A minibinder against an Mrr domain, step by step

The starting design was a 92-residue helical minibinder, with its second and third helices set against surface loops of the target, a restriction endonuclease type IV Mrr domain-containing protein. All structures and binding outcomes here were computed, not measured.

Target: MVSPQKRRGDDFERAVQDHLRSNGFPWCGRTRAGYARDHGDLHLVPGPAVIVQCKNVARLALPEWLSQLAEQVAEAGADHGVLVVKRRGVADPGRSYAVMELDAMARLLRAAGYGSELEVAG

Starting binder: SEEERKIAAVKKLHAQLAKIRDKFAPGDELLQEAMEQEEQRVIKRVRTDPEFTFKQIKEMAQEVLDFLIEQFNISEEDPDVVEMEKLLDEVN

The predicted pose of the binder on its target:
Amino acid sequence: MVSPQKRRGDDFERAVQDHLRSNGFPWCGRTRAGYARDHGDLHLVPGPAVIVQCKNVARLALPEWLSQLAEQVAEAGADHGVLVVKRRGVADPGRSYAVMELDAMARLLRAAGYGSELEVAG
Amino acid sequence: SEEERKIAAVKKLHAQLAKIRDKFAPGDELLQEAMEQEEQRVIKRVRTDPEFTFKQIKEMAQEVLDFLIEQFNISEEDPDVVEMEKLLDEVN
């Protein structure tokens, strides 16, 4: 029997997936169950380039979640990872929080074409 | 060179992935573009990171294969999937 907490998490993952599929990422999909290593909840595109981890829980644990996400990104060979957190009382998944460490966000924005050619080493 | 061998391996694996895509999703230009982007991403990684390994190349291609199998409910006994697994075993 699936617990209410697990059902809410699964429902949120599906809502995020459906939203992203309708908003420029038609092949956003769930990662295959049974991998030896955790590659996050969703891939934004085919393959491991961008990992999405979803959270729908009452108590935030951002440091732990962002640390786990960074490990998933490294293990999968991804370029980027984003943590998507459900907003309490908000049904629209597009209004969910998208959380990244500042350095990760800066790297993403430089990949999008903003910023200087003089990049931080490493 | 080792870099050239790695790039050749990426191209060989992704050619077979494209064959599988075209069999099960013929004419899907968005999927074709997404998969070509992944191939170019891996090639760039080979060119910019001398420590990037054949094992990592194989694992990343396996992820694309797993995506295709799951998305289109492809039999793992399909001849083109079997050929892909053979190619994955041969890369080093």

The binder's D28, L31, F67, Q71 and F72 gathered around target W27, while its A34 and F67 met target P46 and its M60 and E63 met target P48. Salt bridges joined binder R41 to target D79, and binder D66 and E76 to target R32. Each step mutated the incumbent, the best binder so far.

The first step paired E38M with Q71H. I'd call it a heavy loser for predicted binding. E38 had grazed target P46, P48 and A49, and Q71 had rested on target W27. The variant had no reliable modelled position, and neither mutation could be singled out.

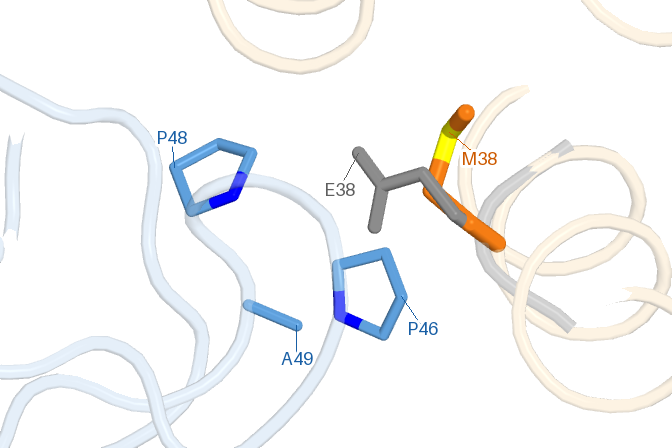
E38M laid onto the earlier design's pose near target P46, P48 and A49, with the old side chain gray, the new one orange and target residues blue. Throughout, dashed lines are the polar contacts of just the one model drawn; the discussion ignores those that don't recur across predictions.

Predicted affinity following L31F and M35I, both in helix 2, turned out about unchanged. F31 kept target W27, and both new side chains settled against target P46. Binder D28 and D66 lost contacts, perhaps cancelling that gain, and the start remained the incumbent.

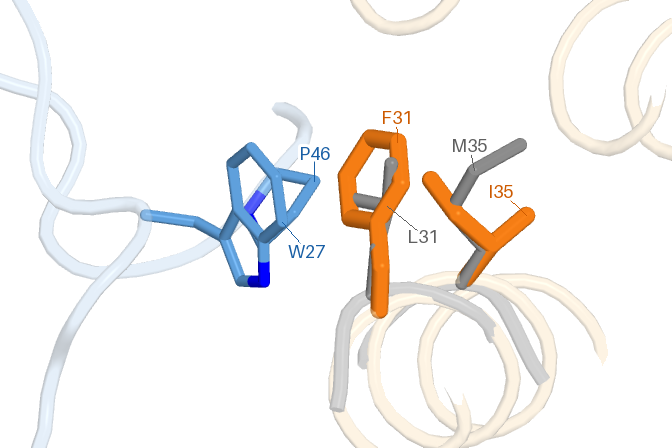
L31F and M35I beside target W27 and P46.

The A34G variant's modelled grip was tighter than before, making it the incumbent. Removing this helix 2 methyl group reduced contact with target P46, but may have let the neighbours settle: binder D28 hydrogen-bonded to target W27, and binder L31 and E38 leaned on target P46 and P48, respectively.

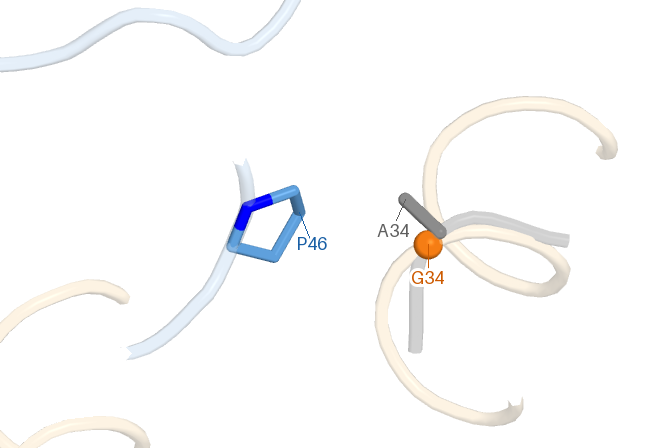
A34G beside target P46.

After E70D, in helix 3, the binder was predicted to bind more loosely. Aspartate kept the charge but, one carbon shorter, apparently lacked the reach for glutamate's salt bridge to target R30. The new contacts of binder D28 and E38 also disappeared. E70 stayed.

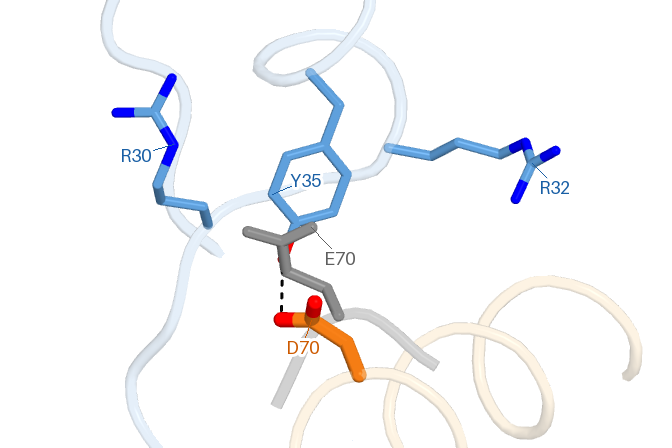
E70D near target R30, R32 and Y35.

Put simply, E59N made the binder stick more tightly in the prediction, and it was kept. This helix 3 glutamate had brushed target E75, so removing its charge may have eased repulsion. Asparagine made no lasting contact itself, but binder F67 gained target G29, and binder E70 and Q71 engaged target R30.

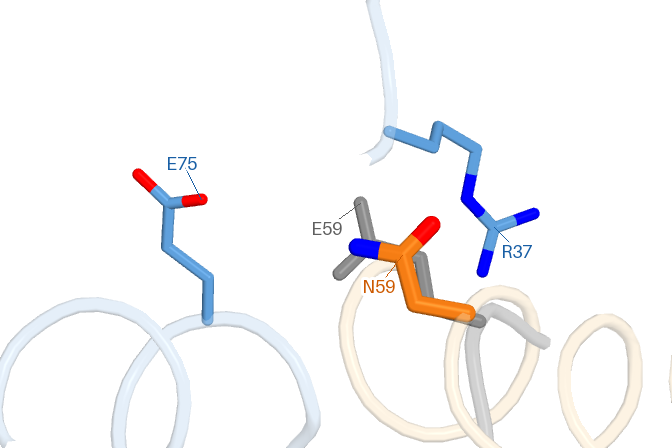
E59N near target R37 and E75.

Next came D28N, G34A and M60R. I'd call the trio a winner for predicted binding, and it became the incumbent. Loop residue N28 stayed against target W27 without the hydrogen bond, and the restored alanine covered target P46 again. Like methionine, R60 lay along target P48, but it added a hydrogen bond to the target's G77 backbone and a salt bridge to its D79. Binder F52 and Q56 joined in nearby. Arginine's long stem and charged tip seemed well suited here, though the gain belonged to the set.

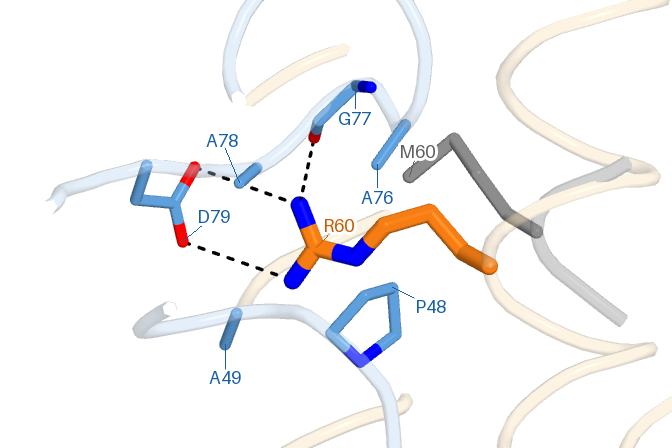
M60R among target P48, A49, G77 and D79.

Computed affinity following R41E, Q56N and F67I turned out far lower, with no dependable placement for the binder. R41E put a negative charge near target D79, Q56N shortened a side chain that had hydrogen-bonded to the target's A74 backbone, and F67I removed a ring from target W27 and P46. Any of these could have hurt, and none was kept.

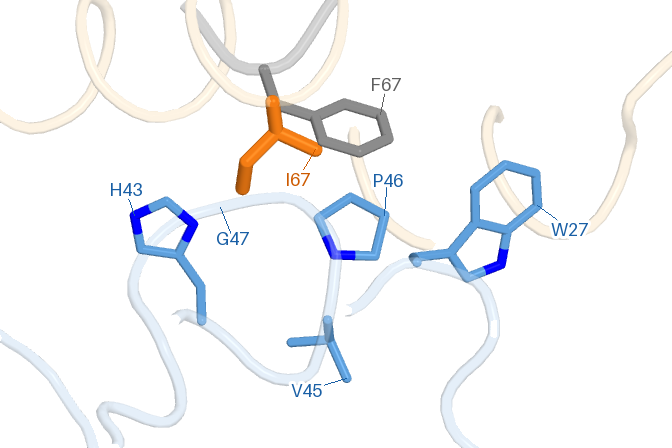
F67I near target W27, H43 and P46.

With N59R and D66W, the predicted grip was tighter than before, giving a new incumbent. N59, by now hydrogen-bonded to the backbone of target E75, gave way to an arginine that formed a salt bridge with that residue and stayed against target A76. D66 had touched target R32, whereas W66 found no steady partner. The bridge was a tempting explanation, but this step did not isolate it.

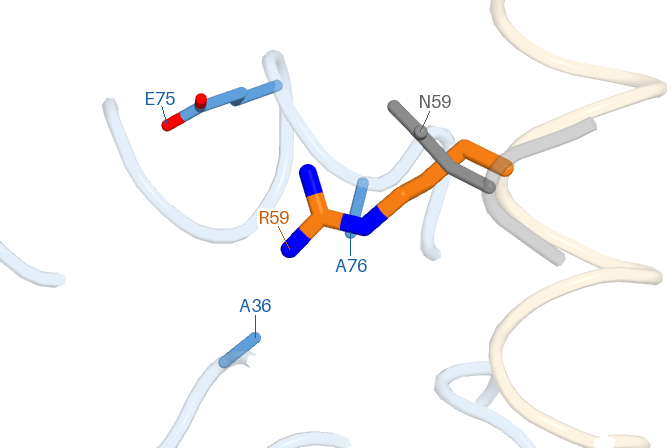
N59R near target A36, E75 and A76.

After R60F and E70Q, the binder was expected to bind far more loosely. Phenylalanine still met target P48 and G77 but could make neither of arginine's polar links, and Q70 lost the salt bridge that E70 now made to target R32. The binder shifted, its F52 and Q56 letting go as its R41 took over target D79. Either lost charge could have mattered, and both mutations were dropped.

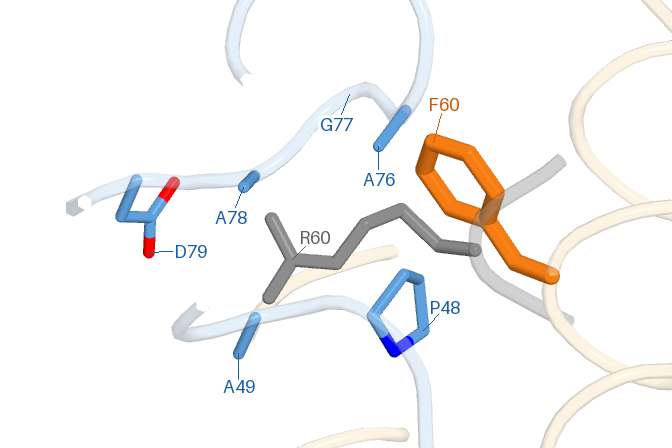
R60F among target P48, G77 and D79.

Put simply, E38I made the modelled binder stick far less tightly, and it was discarded. Where glutamate had only skimmed the target loop, isoleucine pressed on its V45 and P46. Binder A34 lost target P46, and binder E63 lost target G47, suggesting that the branched side chain wedged its neighbours away.

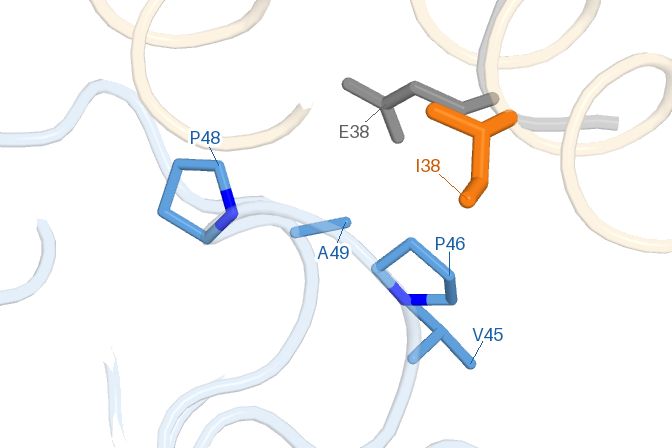
E38I beside target V45, P46, P48 and A49.

The next step combined E38L, T48Y and V64Y. I'd call this a big loser for predicted binding, and the incumbent stood. L38 met target V45 and P46, Y64 spread across target P46, G47 and P48 where valine had made only light contact, and binder position 48 stayed off the interface. Binder N28, A34 and Q56 lost contacts, so crowding was again plausible.

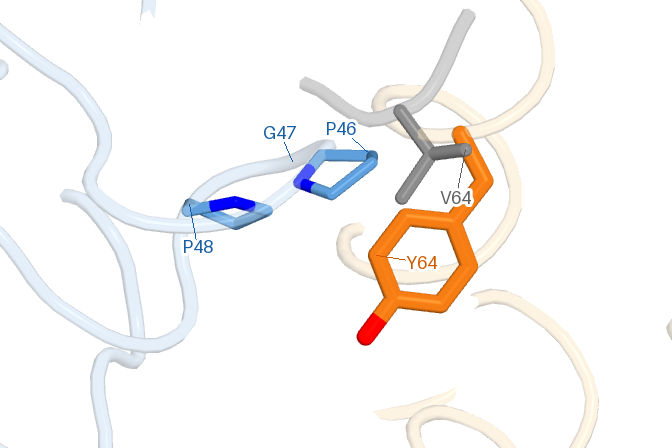
V64Y beside target P46, G47 and P48.

Predicted affinity following L31F, E38W and R41F turned out far lower, and the set was dropped. These helix 2 positions had faced the target's W27, its P46 loop and its D79, but the variant could not be placed with confidence. L31F had been tolerated alongside M35I, which cast more suspicion on the other two.

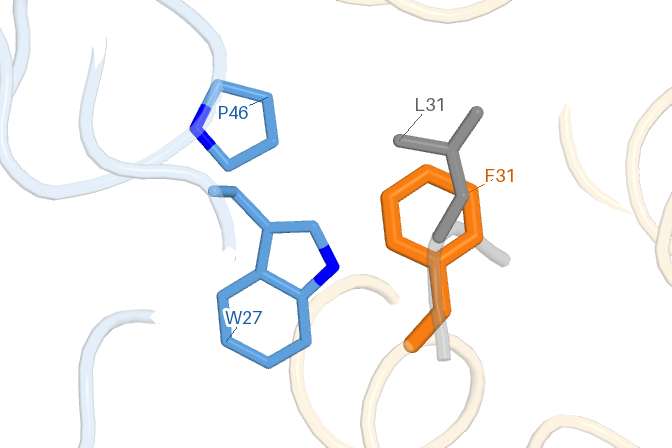
L31F beside target W27 and P46.

With R45K, P50L and F52N, the computed grip was far looser than before. K45 kept the salt bridge to target D79 but lost arginine's hydrogen bond to the target's A78 backbone. In the binder's following loop, N52 gave up the ring's contact with target G77, while position 50 had no steady contact either way. Binder Q56 also disengaged, so this edge of the interface may have come loose. Nothing was carried forward.

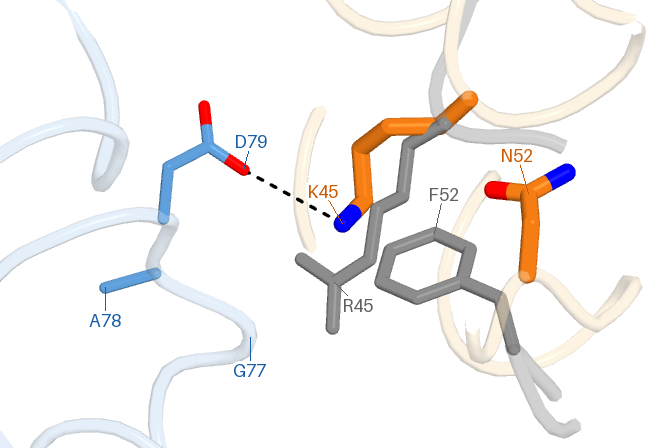
R45K and F52N near target G77, A78 and D79.

After F67H, the binder was predicted to bind more loosely, so F67 stayed. Histidine still touched target W27 and P46, but its smaller, more polar ring probably suited that greasy patch less well. The bridge from binder R59 to target E75 was lost too.

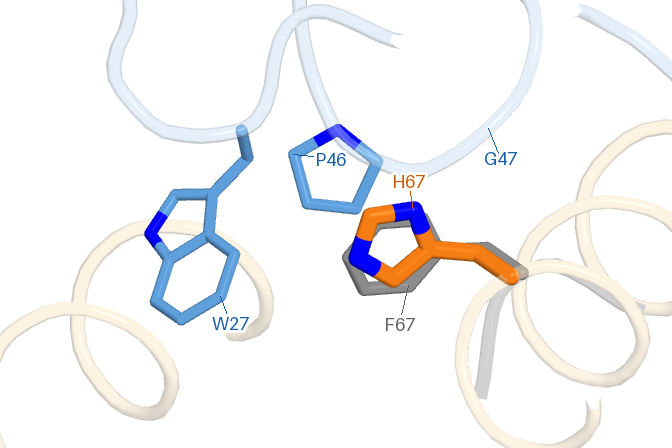
F67H beside target W27, P46 and G47.

Put simply, R59Y with Q71L left the binder sticking about as before in the prediction, and the incumbent held. Tyrosine traded the salt bridge with target E75 for contact with target P48, while leucine rested on target W27 as glutamine had. The bridge appeared replaceable.

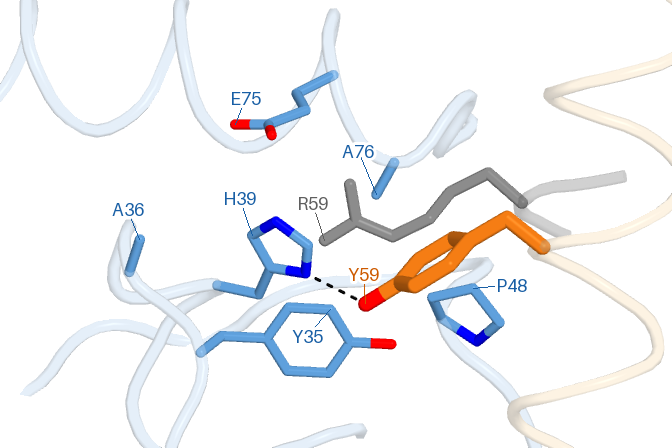
R59Y near target P48, E75 and A76.

Then came R59N alone. I'd call it neutral for predicted binding, so R59 stayed. Asparagine hydrogen-bonded to the target's E75 backbone and touched its H39 and A76, while binder K55 took up the salt bridge. This hinted that D66W had contributed to the earlier paired gain, although the contacts did not explain how.

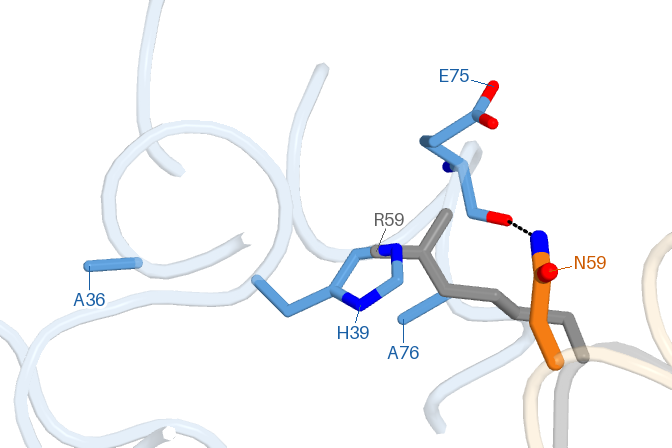
R59N near target H39, E75 and A76.

The best design was therefore the one from the N59R and D66W step. It differed from the start by D28N, E59R, M60R and D66W, had a confidently modelled interface, and was predicted to bind far better.

Final binder: SEEERKIAAVKKLHAQLAKIRDKFAPGNELLQEAMEQEEQRVIKRVRTDPEFTFKQIKRRAQEVLWFLIEQFNISEEDPDVVEMEKLLDEVN

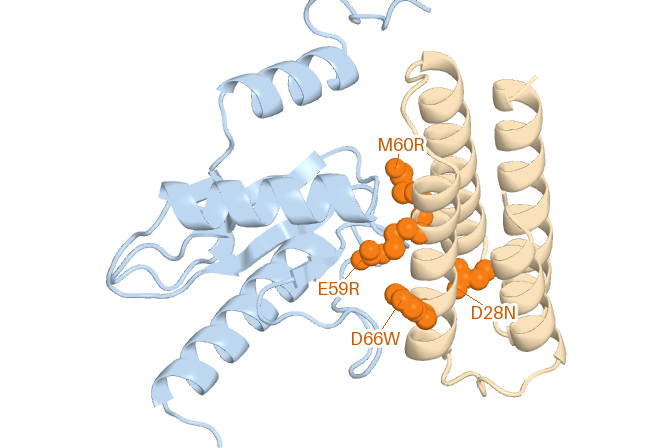
The final complex, with the target pale blue, the binder pale orange and side chains that differ from the start as orange spheres.

The predictions favored a binder that covered target W27 and P46 with nonpolar side chains: phenylalanine at binder position 67, supported by L31 and a small residue at 34. Along the target's stretch from A74 to D79, they favored positive charge and hydrogen bonds to the backbone, supplied by binder R45, R60 and Q56, with the ring of F52 alongside. Binder glutamates at 70 and 76 paired with target R32, and binder E63 lay against target H43, G47 and P48.

At binder position 59, asparagine, arginine and tyrosine all appeared acceptable, while glutamate was best avoided. The predictions also went against shortening E70 or putting histidine at 67. Every variant with a hydrophobic replacement for binder E38 fared far worse, though only isoleucine was tried alone, so the target's P46 loop seemed to need a light touch from that position.